# Designing a minibinder for a BlaI/MecI/CopY family regulator

The target is a BlaI/MecI/CopY family transcriptional regulator from Tissierella.

Target sequence: MKSKQLMSDSERELMKIIWDNGGSIFIAELLEKVEENNKGWKRSTVLTFLTRLTEKGFIKTEKYKRKNKYIATLSESEYMEEQTTAFLHKVYDGNAKKLVSTLLKQDRITSKDFEELEKFWNKDGGIDE

Starting binder sequence: NNFSEFSALIGLLIIKREFKEYFGQSYSIEEFLHLFKYVLREGDLDEKMAKIVEIVIRVLEKQ

In silico complex, binder last:
């Protein structure tokens, strides 16, 4: 059993591109999609992320007709389920009712929490209310 | 107590903060949706709790 391997935020963004492309992608198309998403990453930076994802076991690399193809080892849904169960186990003792009770504790909000809520909505494109 | 979309936003902020604290990374909207859909299906929730989670899912889907 592999120890839990975590993706960085940038690595997860790259994995999302691979998953949205049907779970595999050639390097040339990957670089095009990175540019389309306005990430500002150099080719060398993308290659570094791909190396790290390979070392962590999230992708494998194959050559096909002299081109590198990157293939996700888990589907996005499989990854999400592993993340979900790990989070519930670690933070809420695997107890979904504890997570739901957190949603009910609105009376413990602070002025600092309101500041973070405003940043959350403005930064992540949420409802401006 | 009526659970509202505003309450859902507050709860999501708290849970997002806890995820970041434990894992050191941001929790995406898609990961939140997966979490709450999993909780709805697998969490053995009573009817009241299930309705609360459904409201949270609706808020996330408006993103």
């Amino acid at each position: 059993m592999k120890s839990k391997q975590l993706m960085s935020d940038s690595e997860r963004e790259l994995m999302k591109i691979i998953w949205d492309n049907g779970g595999s992608i050639f390097i040339a198309e990957l670089l095009e999609k990175v540019e389309e998403n306005n990430k500002g990453w150099k080719r060398s930076t993308v290659l570094t992320f791909l190396t790290r994802l390979t070392e962590k076991g999230f992708i494998k690399t194959e050559k096909y007709k002299r081109k590198n193809k990157y293939i996700a080892t888990l589907s996005e849904s499989e990854y999400m389920e592993e993340q979900t169960t790990a989070f519930l186990h670690k933070v809420y003792d695997g107890n979904a009712k504890k997570l739901v009770s957190t949603l009910l504790k609105q009376d413990r909000i602070t002025s600092k929490d309101f500041e973070e809520l405003e940043k959350f909505w403005n930064k992540d494109g949420g409802i401006d209310e | 107590n009526n659970f509202s979309e505003f309450s859902a936003l507050i709860g999501l902020l708290i849970i997002k903060r806890e995820f970041k604290e434990y894992f050191g990374q941001s929790y995406s909207i898609e990961e939140f949706l997966h979490l709450f859909k999993y909780v709805l299906r697998e969490g053995d929730l009573d009817e009241k709790m299930a309705k609360i989670v459904e409201i949270v899912i609706r808020v996330l889907e408006k993103q």

All structures and binding effects here are model predictions, so experiments might show something different.

## Step 1: Tyrosine in place of Glu30

Which way does binding move with tyrosine in place of the binder's Glu30?

Result: Neither way, in the prediction. The starting design remains the parent sequence, the best so far, on which each step builds.

Glu30, in the second helix, only grazes the target's Met80. Tyrosine settles against that methionine, but an added contact need not bring a gain.

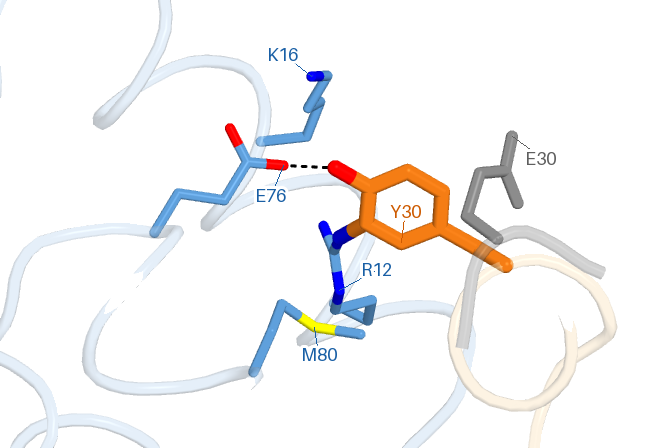
Tyrosine in place of Glu30 near the target's Arg12, Lys16, Glu76 and Met80, with the old side chain gray, the new one orange and target residues blue. Here and below, any dashes link polar atoms that lie close in one sampled model; the text follows the consensus of the predictions, so the two can differ.

## Step 2: Aspartate in place of Glu30

Does aspartate at binder position 30 weaken or strengthen the grip?

Result: The predicted grip is essentially unchanged, and the parent sequence stays.

The shorter acid makes no lasting contact with the target. Since a large ring and a small acid serve equally well, this position seems to contribute little.

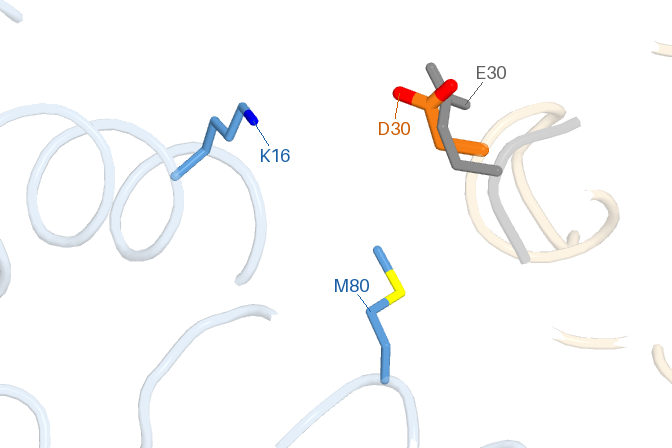
Aspartate in place of Glu30, with the target's Lys16 and Met80.

## Step 3: Glutamine in place of Phe36

Is glutamine at binder position 36 worth pursuing?

Result: No, it is predicted to bind far worse.

Phe36, in the second helix, rests on the target's Leu99 and Leu103. With glutamine, the binder finds no reliable placement. A polar amide is probably a poor substitute for a ring covering these oily side chains.

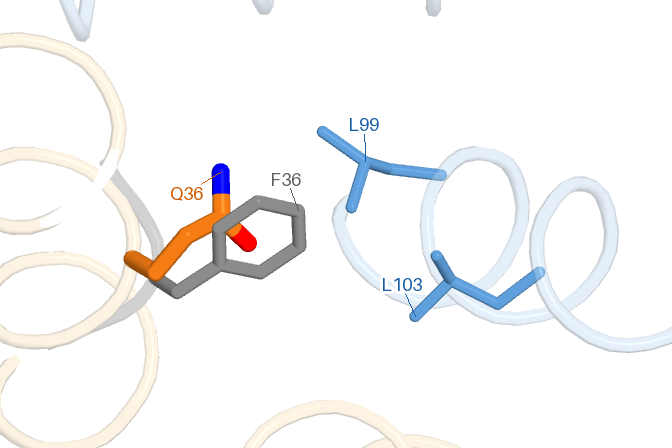
Glutamine in place of Phe36, overlaid on the parent's pose, with the target's Leu99 and Leu103.

## Step 4: Arginine in place of Phe36

If built, would a binder with arginine here beat the parent sequence?

Result: Probably not; it is expected to fall far short.

Again the complex cannot be modelled with confidence. Arginine is long, but it brings a charge to the target's leucines. Both replacements suggest that this site needs a hydrophobic side chain, and Phe36 stays.

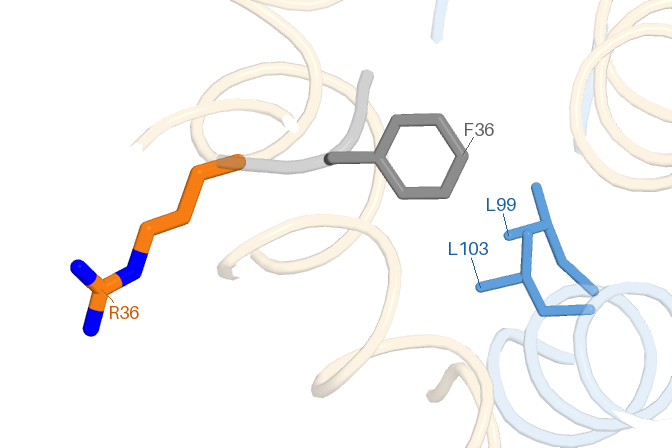
Arginine in place of Phe36, overlaid on the parent's pose, with the target's Leu99 and Leu103.

## Step 5: Isoleucine in place of Leu13, aspartate in place of Glu30, phenylalanine in place of Leu35

Will the target be held less tightly after these binder mutations?

Result: Yes, the prediction is for looser binding, so none is kept.

Ile13 retains the target's Leu117 and adds Asp113 and Glu116, while Asp30 brushes its Lys16. Phe35 adds the target's Thr84 to leucine's partners, Phe87, Leu88 and Leu99. Its neighbors in the binder lose ground: His34 leaves Glu81 and its hydrogen bond with Thr84, and Phe36 leaves Leu103.

The larger ring may crowd the second helix. Aspartate alone was neutral, but the other mutations' effects cannot be separated.

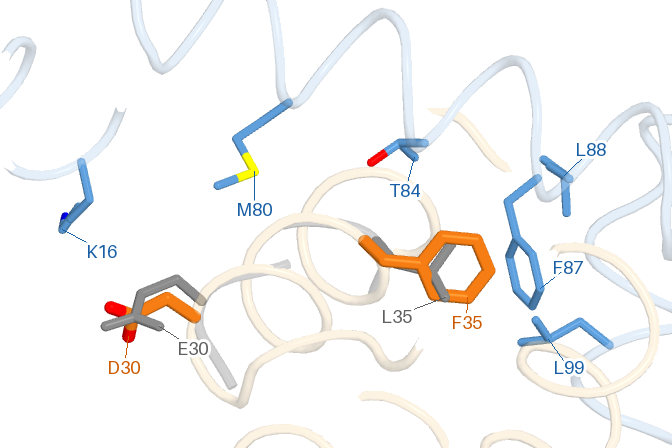
Phenylalanine in place of Leu35 and aspartate in place of Glu30, with the target's Lys16, Met80, Thr84, Phe87, Leu88 and Leu99.

## Step 6: Histidine in place of Glu18

In which direction does histidine at binder position 18 shift binding?

Result: No clear shift is predicted, and Glu18 stays.

In the first helix, both residues lie against the target's Val91 and hydrogen-bond to its Tyr92. The negative charge therefore appears dispensable.

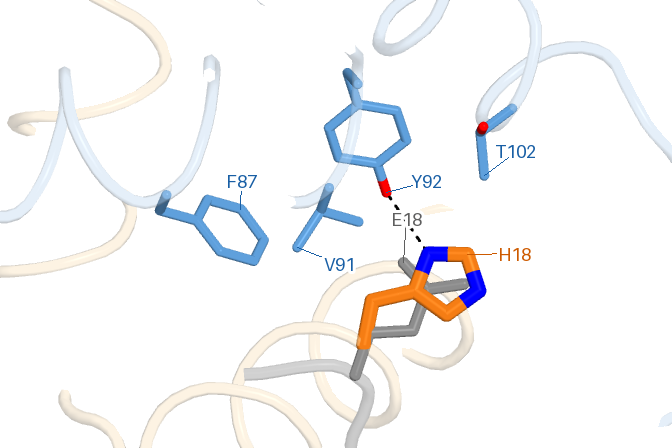
Histidine in place of Glu18, with the target's Phe87, Val91, Tyr92 and Thr102.

## Step 7: Threonine in place of Asp44

Does threonine at binder position 44 loosen or tighten the hold?

Result: Neither, by prediction, so the parent sequence stands.

In this loop, aspartate skims the target's Lys97, and threonine skims both Ala96 and Lys97. The binder's Leu45 gains contact with that pair while its Ile52 loses Leu103. Position 44 itself seems too peripheral to matter much.

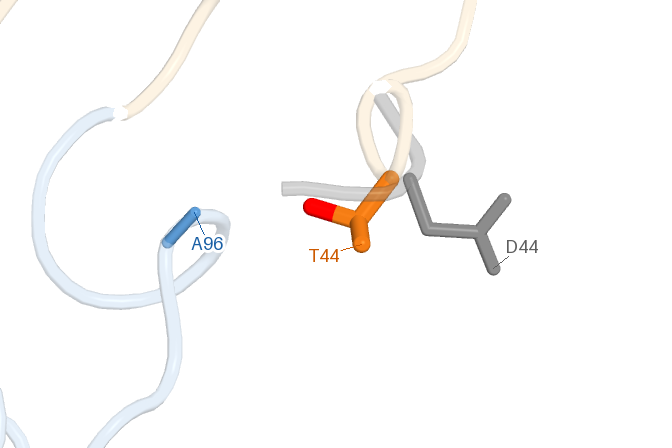
Threonine in place of Asp44, with the target's Ala96.

## Step 8: Leucine in place of Phe23

Does leucine at binder position 23 merit pursuing?

Result: Not for binding, which is predicted to stay level.

Phe23, late in the first helix, touches the target's Leu6 and Phe87. Leucine leans on its Gln83 instead. The ring stays in the parent sequence, although it appears replaceable.

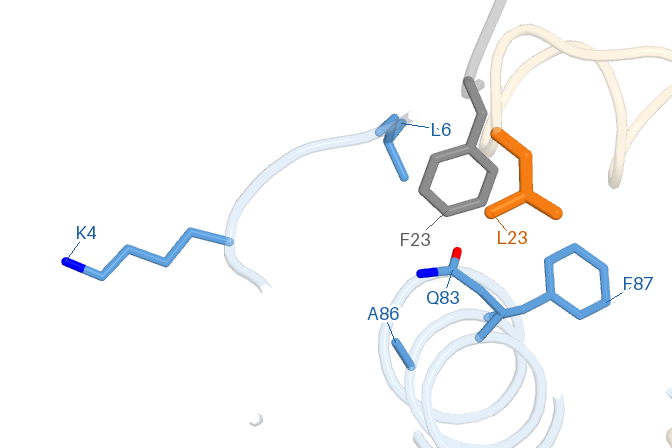
Leucine in place of Phe23, with the target's Lys4, Leu6, Gln83, Ala86 and Phe87.

## Step 9: Glutamate in place of Met49

Would a binder made with glutamate at position 49 outdo the parent sequence?

Result: Most likely, yes. It is predicted to bind better and becomes the parent sequence.

Met49, in the third helix, lies against the target's Lys97 and Val100. Glutamate keeps the valine contact and forms a salt bridge with the lysine. The gain plausibly comes from pairing opposite charges while preserving the packing.

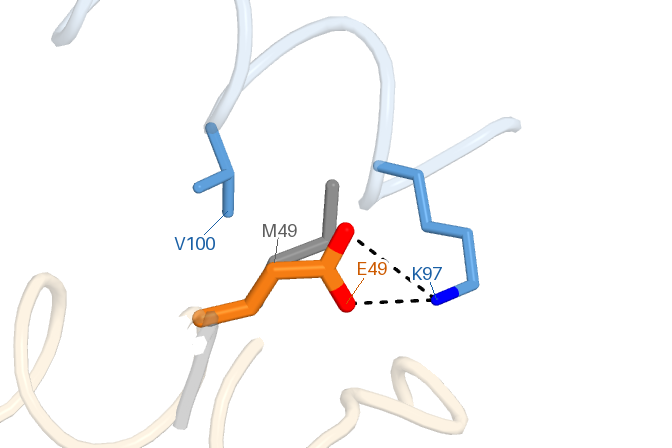
Glutamate in place of Met49, with the target's Lys97 and Val100.

## Step 10: Tyrosine in place of Phe3, isoleucine in place of Phe19, phenylalanine in place of His34

Do these binder mutations leave the target less tightly bound?

Result: No, more tightly, according to the prediction. All join the parent sequence.

Phe3 touches the target's Leu103 and Leu104 in the outgoing parent, whereas Tyr3 has no stable partner. Ile19 keeps the contact with the target's Phe87. Phe34 gives up histidine's hydrogen bonds to the target's Thr84 and Met80 backbone, but spreads across Ser77, Met80, Glu81 and Thr84.

That broad packing could outweigh the lost bonds, though no mutation here is tested alone.

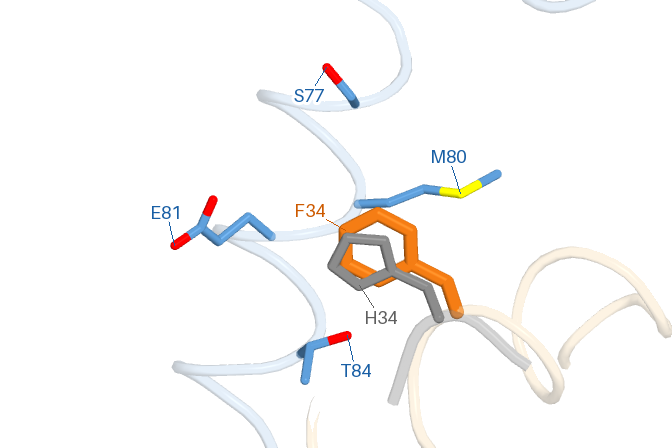
Phenylalanine in place of His34, with the target's Ser77, Met80, Glu81 and Thr84.

## Step 11: Methionine in place of Leu9

Does binding rise or fall with methionine at binder position 9?

Result: Predicted binding holds steady, and Leu9 stays.

In the current parent, this first-helix leucine only lightly meets the target's Leu117 and Ile127. Methionine makes no persistent contact, so there is probably little to lose.

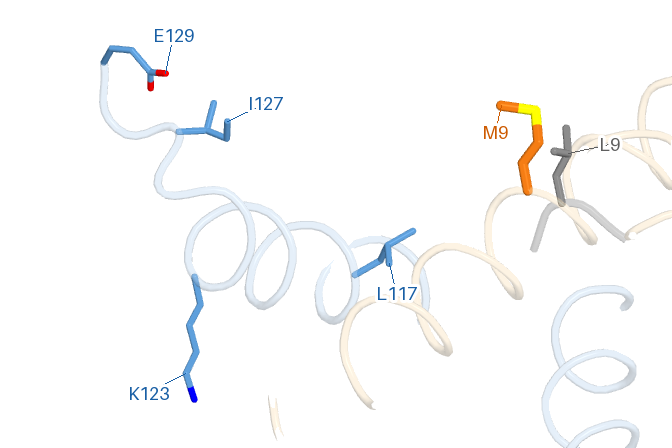
Methionine in place of Leu9, with the target's Leu117, Lys123, Ile127 and Glu129.

## Step 12: Glutamine in place of Glu18

Does glutamine at binder position 18 weaken or strengthen the grip?

Result: Neither; the modelled grip is about the same, and the mutation is not kept.

Glu18 now rests on the target's Phe87 and hydrogen-bonds to Tyr92. Glutamine does both and also packs against Val91 and Tyr92. As with histidine, one polar side chain seems as good as another.

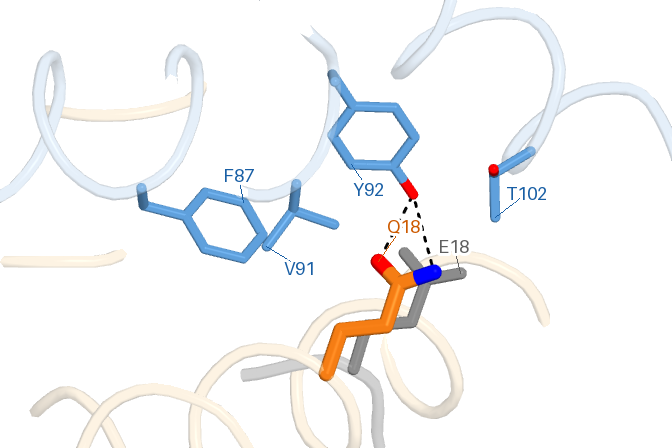
Glutamine in place of Glu18, with the target's Phe87, Val91, Tyr92 and Thr102.

## Step 13: Serine in place of Asn1, tyrosine in place of Lys16, arginine in place of Phe34

Is this set of binder mutations worth taking further?

Result: No, predicted binding is much worse.

Position 1 has no steady partner either way, and Tyr16 meets the target's Phe120 as lysine does. Arg34 retains only Met80 of the target patch that phenylalanine covers, and the binder's Tyr38 loses the target's Glu81. Lost packing around position 34 is the likeliest cause, but it is not isolated.

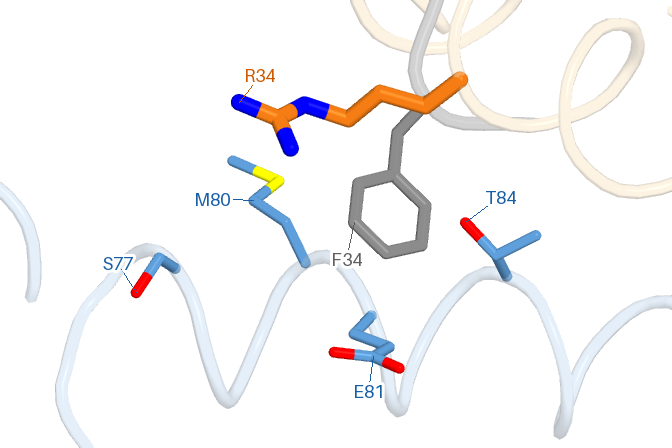
Arginine in place of Phe34, with the target's Ser77, Met80, Glu81 and Thr84.

## Step 14: Lysine in place of Glu31

If built, would the binder with lysine at position 31 beat the parent sequence?

Result: Probably not; weaker binding is expected, so Glu31 stays.

This second-helix glutamate forms a salt bridge with the target's Arg12, hydrogen-bonds to Gln83 and touches Met80. Lysine keeps only Met80, and the binder's Gln25 and Ser26 lose hydrogen bonds too. A positive charge facing Arg12 probably unsettles the whole region.

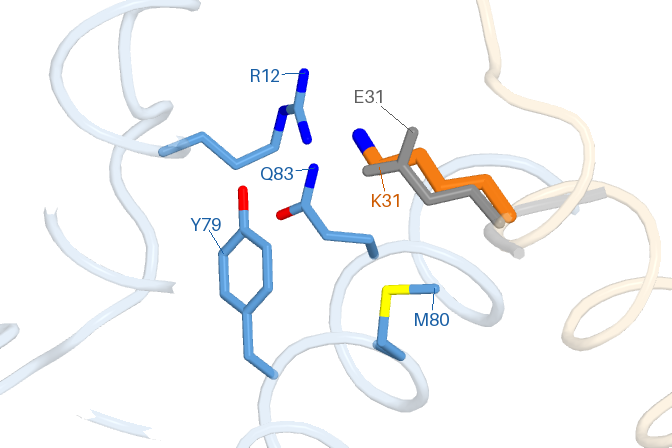
Lysine in place of Glu31, with the target's Arg12, Tyr79, Met80 and Gln83.

## Step 15: Leucine in place of Glu18

Will the target be bound less tightly with leucine at binder position 18?

Result: No, tighter binding is predicted, and this becomes the parent sequence.

Leucine keeps the contact with the target's Phe87 but cannot hydrogen-bond to Tyr92. Glutamate, histidine and glutamine all make that bond, yet only leucine brings a gain. The bond may not repay the cost of taking a polar group out of water and setting it against a largely hydrophobic surface.

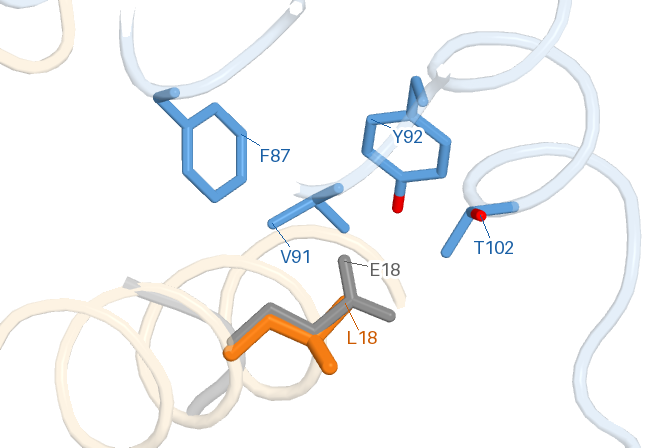
Leucine in place of Glu18, with the target's Phe87, Val91, Tyr92 and Thr102.

## Step 16: Methionine in place of Leu9, tyrosine in place of Leu35, leucine in place of Ile52

Which way do these binder mutations move binding?

Result: Sharply downward, in the prediction, so none is kept.

In the parent, Leu9 contacts the target's Leu117 and Trp121, Leu35 its Phe87 and Leu99, and Ile52 its Leu103 and Leu104. The variant has no trustworthy bound arrangement.

Methionine was neutral in an earlier parent. Tyrosine's bulk and hydroxyl may fit poorly at position 35, echoing step 5, though Leu52 could also contribute.

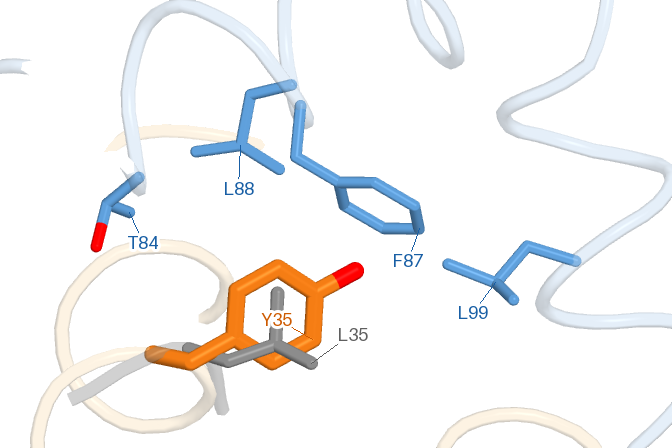
Tyrosine in place of Leu35, with the target's Thr84, Phe87, Leu88 and Leu99.

## Step 17: Glutamine in place of Ser26, phenylalanine in place of Val39, glycine in place of Glu49

Do these binder mutations slacken or firm up the grip?

Result: They are predicted to slacken it greatly, and the parent sequence stays.

The parent's Ser26 backbone hydrogen-bonds to the target's Asp9, Val39 sits against its Ala96, and Glu49 pairs with its Lys97. The variant's placement is too uncertain to read contacts from. Phenylalanine may overfill valine's space, while glycine removes the salt bridge and tends to destabilize helices. Their shares in the loss are unknown.

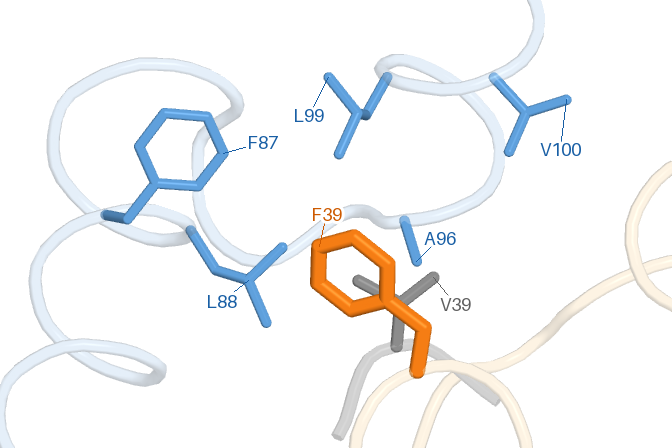
Phenylalanine in place of Val39, with the target's Phe87, Leu88, Ala96, Leu99 and Val100.

## Step 18: Proline in place of Tyr27

Is proline at binder position 27 worth pursuing?

Result: No, it is expected to bind much worse.

Tyr27, in the loop between the first two helices, lies on the target's Gln83. Proline merely brushes its Arg12. The binder also loses Ser26's hydrogen bond to Asp9, Glu31's to Gln83, and Phe23's contact with Lys90. Removing the ring and constraining the backbone probably reshapes the loop.

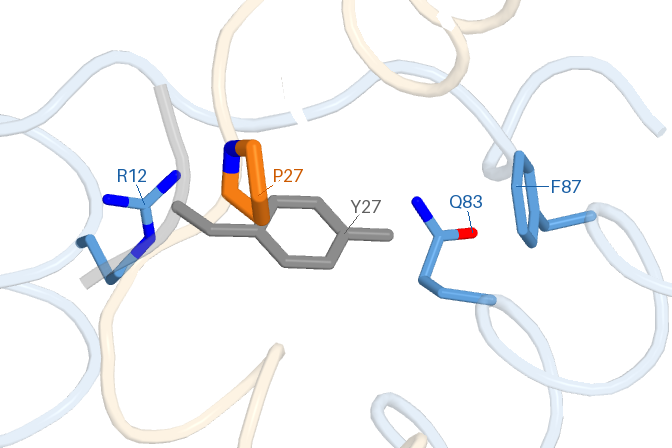
Proline in place of Tyr27, with the target's Arg12, Gln83 and Phe87.

## What the target wants from a binder

The best design is the one from step 15, carrying Tyr3, Leu18, Ile19, Phe34 and Glu49. It is predicted to bind far better than the start, with a confidently modelled interface.

Final binder sequence: NNYSEFSALIGLLIIKRLIKEYFGQSYSIEEFLFLFKYVLREGDLDEKEAKIVEIVIRVLEKQ

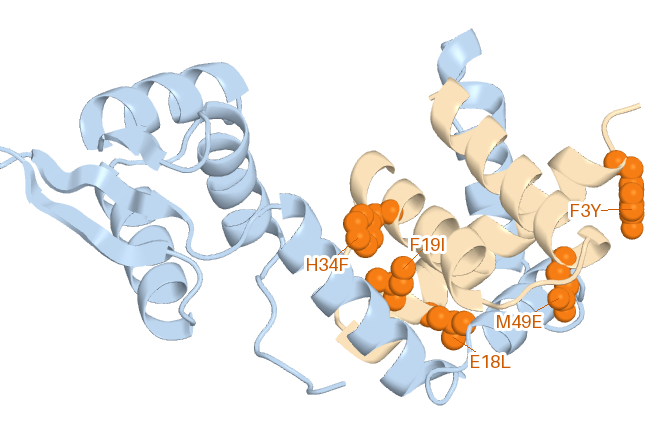
The whole final complex, with the target pale blue, the binder pale orange and side chains that differ from the start as orange spheres.

The predictions favor a hydrophobic center. The binder's Phe36 covers the target's Leu99 and Leu103, Leu35 meets Phe87 and Leu99, and Leu18 and Ile19 rest on Phe87. Ile15, Ile52 and Val56 extend this surface. Phe34 across the target's Met80 and Thr84 also looks useful, though that evidence comes from combined mutations.

Around this center, they favor acids at binder positions 31 and 49, facing the target's Arg12 and Lys97, and keeping Tyr27 against its Gln83. Binder positions 9, 23, 30 and 44 tolerate the changes tried singly.

They argue against polar or charged side chains at binder position 36, a positive charge at 31 and proline at 27. Less certainly, they discourage arginine at 34 and aromatic rings at 35 and 39.